Client: The target is a STAS domain-containing protein from Streptomyces: MNIITTLDGPTARISPRGEIDFDALPPLRAAADALPPQVTDVQWDLSHTPFMDIAGLHLLFGPGSGPRHRTTVTGLRDQPLWLLLTAADVNPAVFDLARLLPDVPPARFRPAAA

The starting design is an antibody Fv: VH: QVQLQESGPGLVKPSETLSLTCTVSGFQSSSYFWHWVRQAPGKGLEWLGVIIYQQLKPYNTPFTSRLTISVDTSKNQFSLKLSSVTAADTAVYYCARAPYLTPYHWGQGTLVTVSS VL: EIVLTQSPDFQSVTPKEKVTITCRASQSVSKFFHWYQQKPDQSPKLLIKHASNLESGIPSRFSGSGSGTDFTLTINSLEAEDAATYYCQQSNNNNITFGQGTKLEIK

A model of the two together, with the target as the first chain:
């Protein structure tokens, strides 16, 4: 699997090319684990990922996406998007789609008044 | 309690753009999934699309080239534009809110007739 | 593209009877399948989510069952206010589709 990583200050953008399945997890996790310690934001660019199975859920919501790293996703194509939507519909506490999207206000049409 | 109300012209000429606005009152933690659904007279329900978190816009496949859904949070509104309409686009148009993919709070619907 | 086909299209029913409406999906939708009620000149109302989960405020005479491709809505003791058109909906794939509707009328 071809994986392109770019750094911009505290942000790393990891751009895999191809499908995300369980065979893709080790190299993708290795790319994230190789990031410098000052990186606090990991952005997965899935614009070249036409398909993912439940391995994509493990990647985006599993270990390494906790409070130390903020994990976001961009470039969701149709099939990966619908996987995330159906996962969030079943278990939104585990599959919090809003947490994955950059620049999303808290889960309201607009923020609550102060 | 969330309330939704559709508004816009009731008559649109063929080949023009149908434009509707849904005005939203009230707020809930799950209010980020905003759907448009239509119903031709005497026919069933047809899902058009959804706007998710003001940015993701999955549209029903037949409408991808003609449909635009947008949101204006400063006015508590989201809108529908459907270009190049024909008589087949005559329908009652509903806006609806859902926690995810099951529209739950519905507007009253507004009839749009496409006619010369 | 997932097509939902309901049966019957129309049914005339007597109050207190059991009514069964079926919906078949052209391919599996797992349990991402839902039921709506629409009374004349009203917007649709969600009855059942995820095949069998009754929505808050819906009478217990309504129930749903099924998984995969074959789904059933049951009204165990029909009330006069249940005269309506019923729609199935799926949400498992890259779009949302509804069935064509089943109209129930009181005899």

How does it sit on the target?

Consultant: All structures and binding outcomes here are computed rather than measured. HC and LC mark the antibody's heavy and light chains, each numbered sequentially; unprefixed residues are the target's.

HC P58, HC L101, LC N94 and LC I96 surround W82, on a target helix. Nearby, HC F33 and HC I52 meet L85, while D89 forms a salt bridge with LC K49 and a hydrogen bond with LC H50. The heavy chain also covers the loop around F109.

Client: What happens with HC I52F and LC H50L together?

Consultant: Predicted binding is much weaker. HC F52 loses the L85 contact without finding another, LC L50 trades the D89 hydrogen bond for packing against V90, and the pose shifts. Either substitution could be responsible, and the starting design remains the current lead.

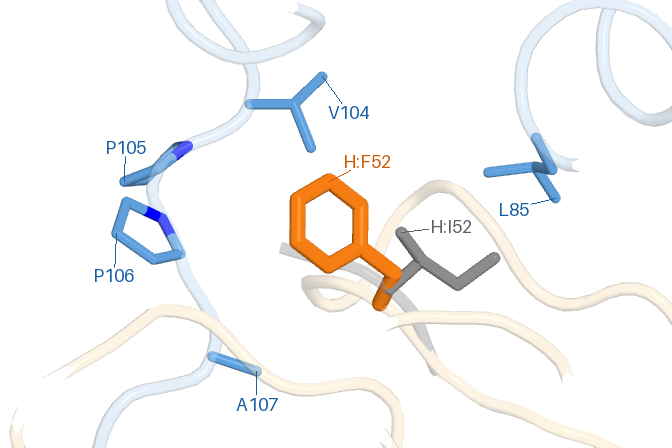
HC I52F, with the old side chain gray, the new one orange, and target residues including L85 and V104 blue. Only one of the repeated predictions is pictured each time, with dashes for its possible hydrogen bonds; some don't hold up in repeat predictions, and the text doesn't count them.

Client: And HC Y100I with LC N94P?

Consultant: This variant is predicted to bind worse. HC I100 keeps A88 and D89 but exchanges P92 for L85. LC P94 still touches W82, without the former backbone hydrogen bond. Proline restricts the backbone and lacks an amide hydrogen, which may matter here.

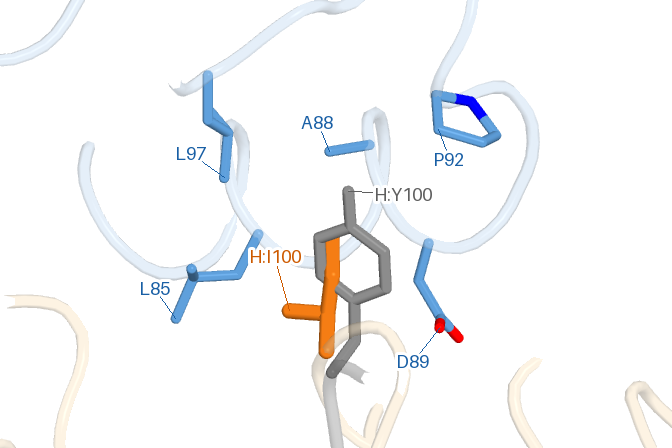
HC Y100I beside target L85, A88, D89 and P92.

Client: What about HC Y53V alone?

Consultant: The modelled interaction gets weaker. Tyrosine spans L97, A98, L101 and V104 on the target, whereas valine meets D103, V104 and P105. It is probably too short to cover the same hydrophobic surface.

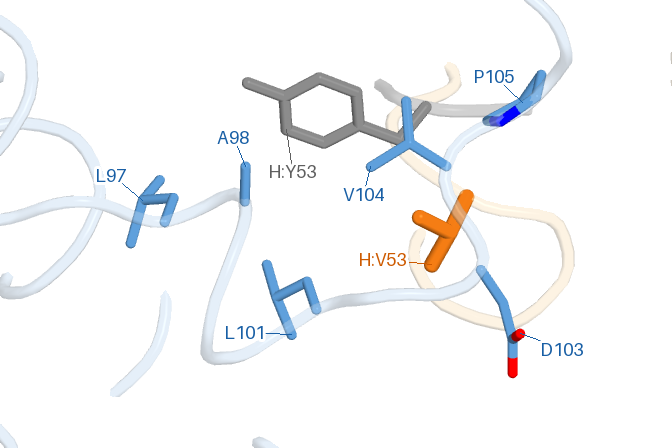
HC Y53V among target L97, A98, L101 and V104.

Client: How does HC P58F with LC S91T fare?

Consultant: Predicted binding is improved, making this the current lead. HC F58 extends proline's W82 contact to D78 and L81, and LC T91 forms a backbone hydrogen bond to W82, which serine only grazes. HC L101 also gains a backbone hydrogen bond to D89. A broad ring plausibly covers the helix better, but neither substitution can take sole credit.

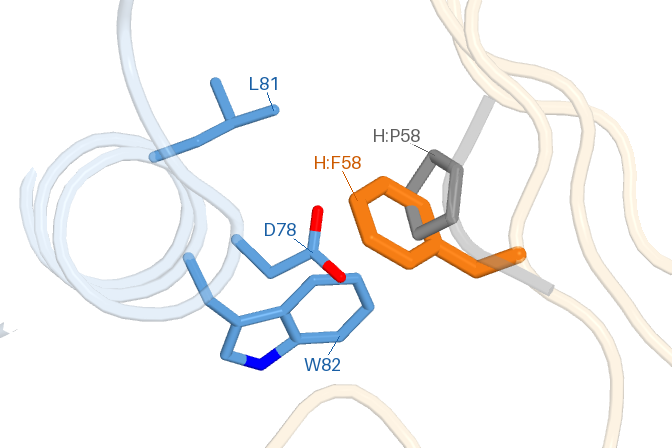
HC P58F with target D78, L81 and W82.

Client: On that background, what about HC Y100I with LC K31S?

Consultant: Predicted binding is essentially unchanged, so neither is kept. HC I100 again loses P92 and lies against L85, A88 and D89. LC position 31 has no lasting contact either way. The LC K49 salt bridge also disappears, without evident net cost.

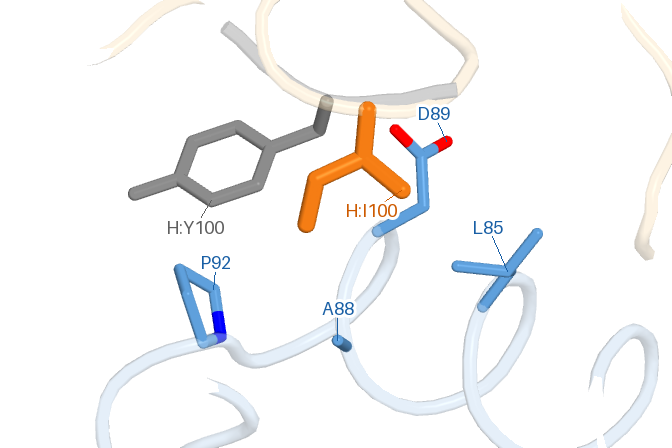
HC Y100I near target L85, A88, D89 and P92.

Client: What does LC N92L do?

Consultant: It is predicted to bind worse. A glancing W82 contact becomes a backbone hydrogen bond, but the pose moves, parting HC I52 from L85 and HC T73 from F109. Those losses may outweigh the local gain.

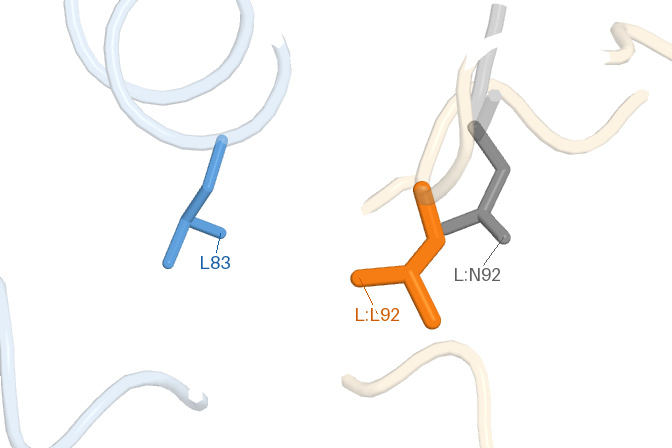
LC N92L beside target L83.

Client: And HC V50R?

Consultant: Predicted binding is greatly reduced. Valine just brushes W82, and the arginine variant has no reliable pose from which to read contacts. A long, charged side chain may fit poorly beside that ring.

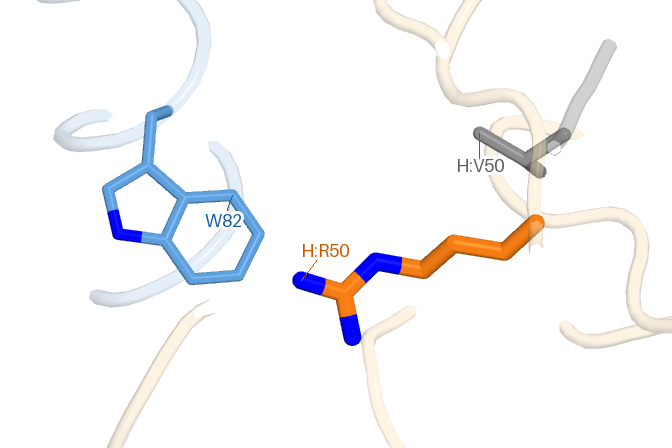
HC V50R with target W82.

Client: Suppose HC L101V is paired with LC K49N?

Consultant: The modelled interaction gets weaker. HC V101 still lies against the helix but lacks the backbone hydrogen bond to D89. LC N49 gives up the salt bridge, and the LC H50 hydrogen bond goes too. Stripping several polar partners from D89 is a likely cause.

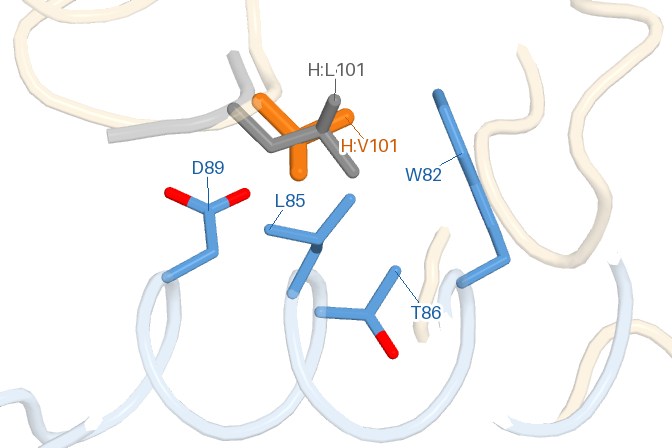
HC L101V with target W82, L85, T86 and D89.

Client: What about HC L101F with LC N92F?

Consultant: Predicted binding is weaker. HC F101 meets W82 and L85 but loses T86 and D89, while LC F92, like asparagine, only skims the target. The antibody shifts and HC F58 leaves L81, suggesting that the added bulk is hard to accommodate.

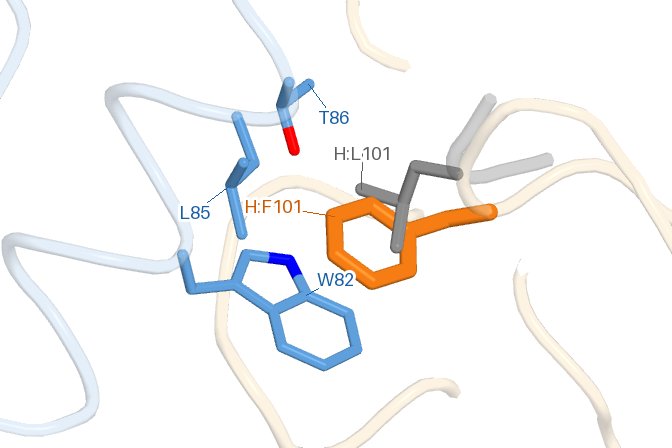
HC L101F with target W82, L85 and T86, the old binder overlaid on the new pose.

Client: And HC S31D with LC N94P?

Consultant: This pair is predicted to bind worse. HC D31 rests against P106, where serine only grazes A107, and LC P94 preserves the packing with W82. These contacts do not explain the decline.

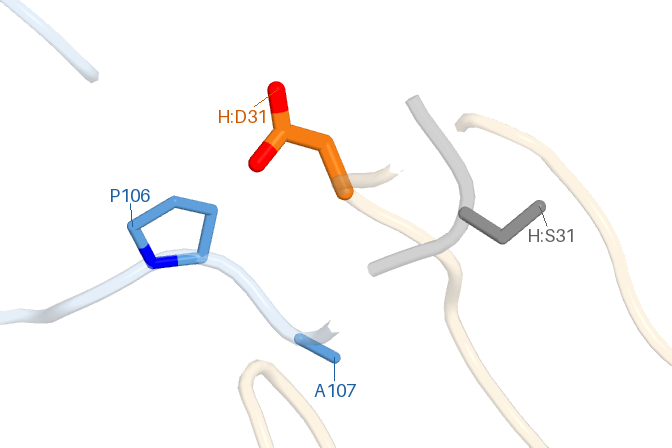
HC S31D beside target P106 and A107.

Client: How does HC I52Y do?

Consultant: Predicted binding is about the same, and the current lead stays. Tyrosine leaves L85 to lie against R108 and F109, hydrogen bonding to their backbone. The pose shifts and HC Y53 loses V104, so gains and losses may cancel.

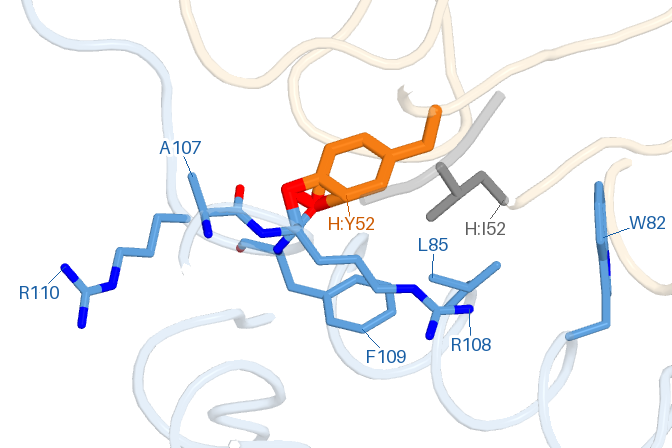
HC I52Y with target L85, R108 and F109.

Client: What follows from LC K49D?

Consultant: Predicted binding is reduced. The salt bridge to D89 vanishes, and aspartate finds no stable partner. Since that bridge can disappear without net cost, bringing a negative charge near D89 may be the additional problem.

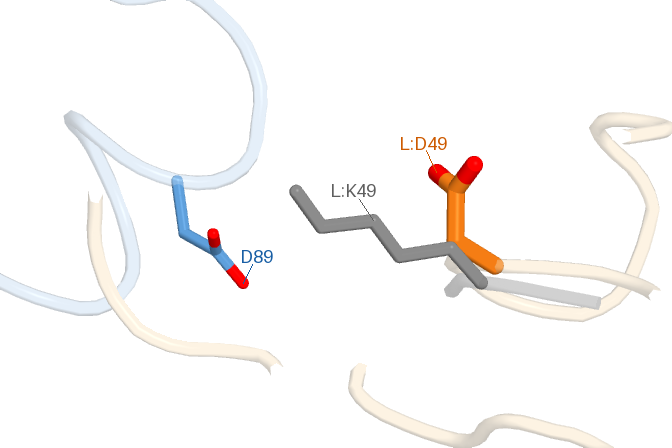
LC K49D with target D89.

Client: And LC H34R?

Consultant: The modelled interaction gets weaker. Histidine hardly reaches D89, whereas arginine forms a salt bridge with it. However, the bonds from LC K49 and LC H50 are lost, so the new partner seems to displace the existing ones.

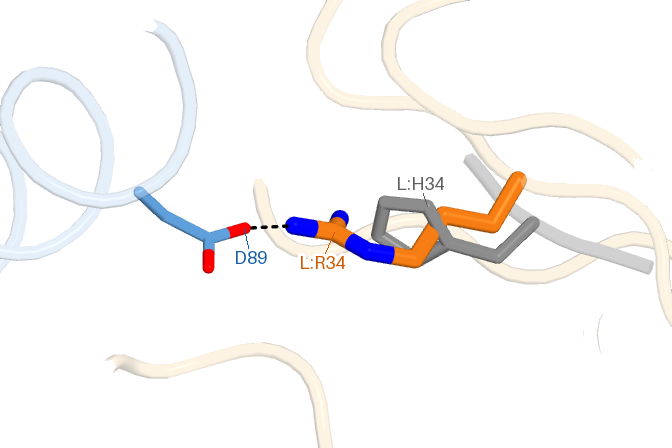
LC H34R with target D89.

Client: What about HC Y53L with LC I96R?

Consultant: That variant is predicted to bind far worse. In the current lead, HC Y53 touches V104 and LC I96 touches W82; the variant cannot be placed with confidence. Arginine beside W82 is again a suspect, though this pair does not isolate it.

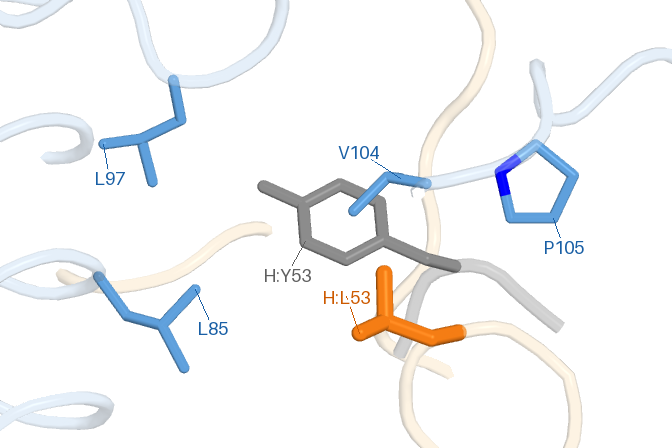
HC Y53L with target V104 and P105, the variant overlaid on the earlier design's pose.

Client: What does HC L56R do?

Consultant: Predicted binding is stronger, and this becomes the current lead. Leucine scarcely reaches L81. Arginine packs against it, forms a salt bridge with D78, and hydrogen bonds to the backbone of L76 and R77. Its charged tip appears well suited to a spot offering both an acid and backbone carbonyls.

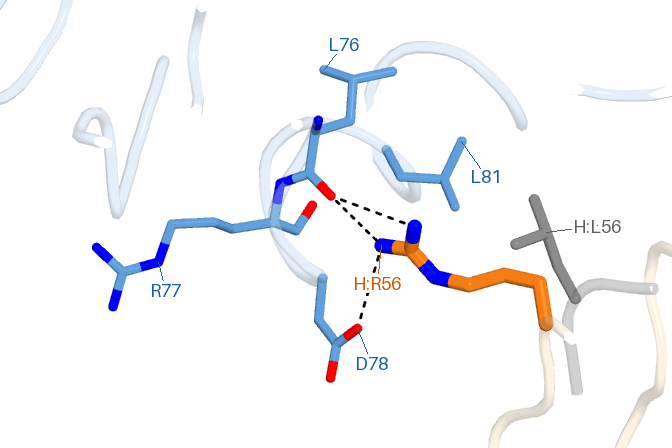
HC L56R with target L76, R77, D78 and L81.

Client: And LC N93D?

Consultant: Predicted binding is effectively unchanged, so asparagine stays. Both residues hydrogen bond to W82 through their backbone, which may explain the tolerance, although the LC K49 salt bridge is lost.

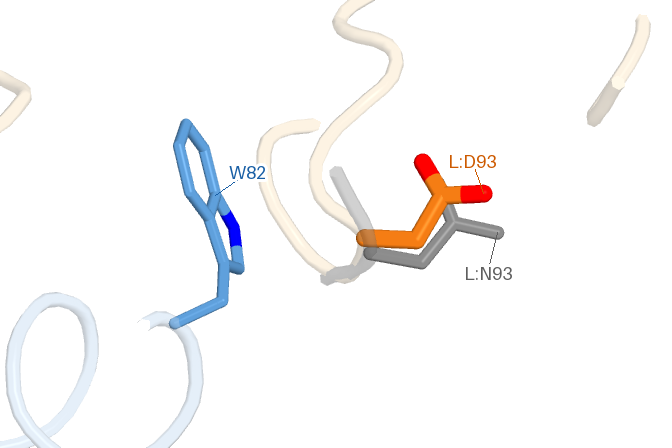
LC N93D beside target W82.

Client: What about HC Y53L by itself?

Consultant: It leaves predicted binding about level and is not adopted. Leucine keeps V104 but loses P105, and the LC K49 salt bridge drops out. This points toward LC I96R as the trouble in the earlier pair, though the background differs.

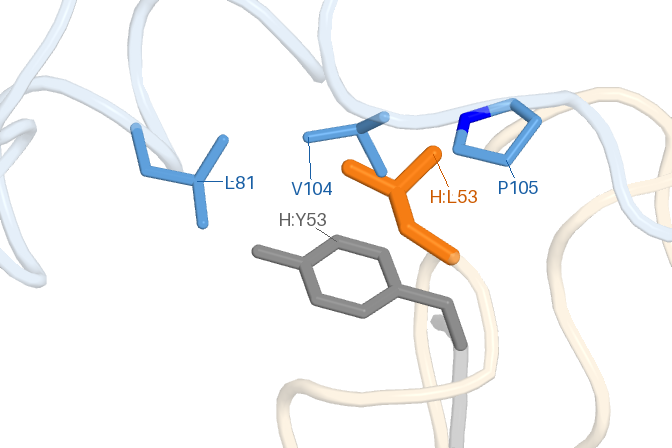
HC Y53L with target L81, V104 and P105.

Client: Which design is best overall?

Consultant: The one carrying HC L56R, HC P58F and LC S91T. It is predicted to bind far better than the start, with moderate confidence in the modelled interface. Its sequence is: VH: QVQLQESGPGLVKPSETLSLTCTVSGFQSSSYFWHWVRQAPGKGLEWLGVIIYQQRKFYNTPFTSRLTISVDTSKNQFSLKLSSVTAADTAVYYCARAPYLTPYHWGQGTLVTVSS VL: EIVLTQSPDFQSVTPKEKVTITCRASQSVSKFFHWYQQKPDQSPKLLIKHASNLESGIPSRFSGSGSGTDFTLTINSLEAEDAATYYCQQTNNNNITFGQGTKLEIK

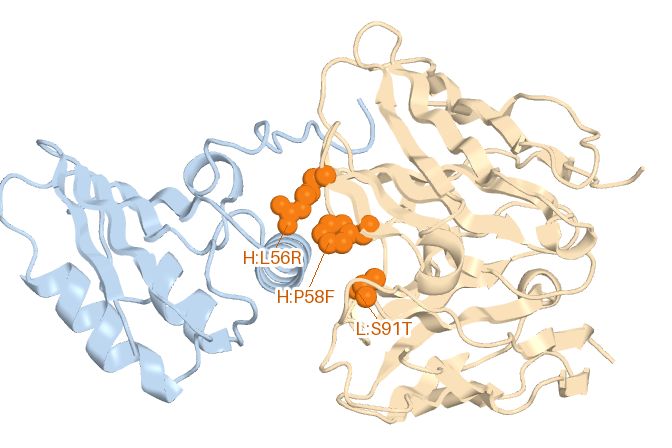
The final complex, with the target pale blue, the binder pale orange, and side chains differing from the start as orange spheres.

Client: What does this target want from a binder?

Consultant: The predictions favor hydrophobic cover over W82 and L85, supplied by HC F33, HC V50, HC I52, HC F58, HC L101 and LC I96, with backbone hydrogen bonds to W82 from LC T91 and LC N93. They favor arginine at HC 56, reaching D78 and the neighboring backbone. Around D89 they favor a polar network from LC K49, LC H50, HC T102 and the HC L101 backbone, although the salt bridge alone is sometimes dispensable.

HC 52 tolerates tyrosine, HC 53 leucine and LC 93 aspartate, without predicted gain. The predictions argue against arginine beside W82, an acid or a competing arginine near D89, and large hydrophobic residues at LC 92. Proline at LC 94 and replacements for HC L101 also look unfavorable, though they appear only in paired substitutions.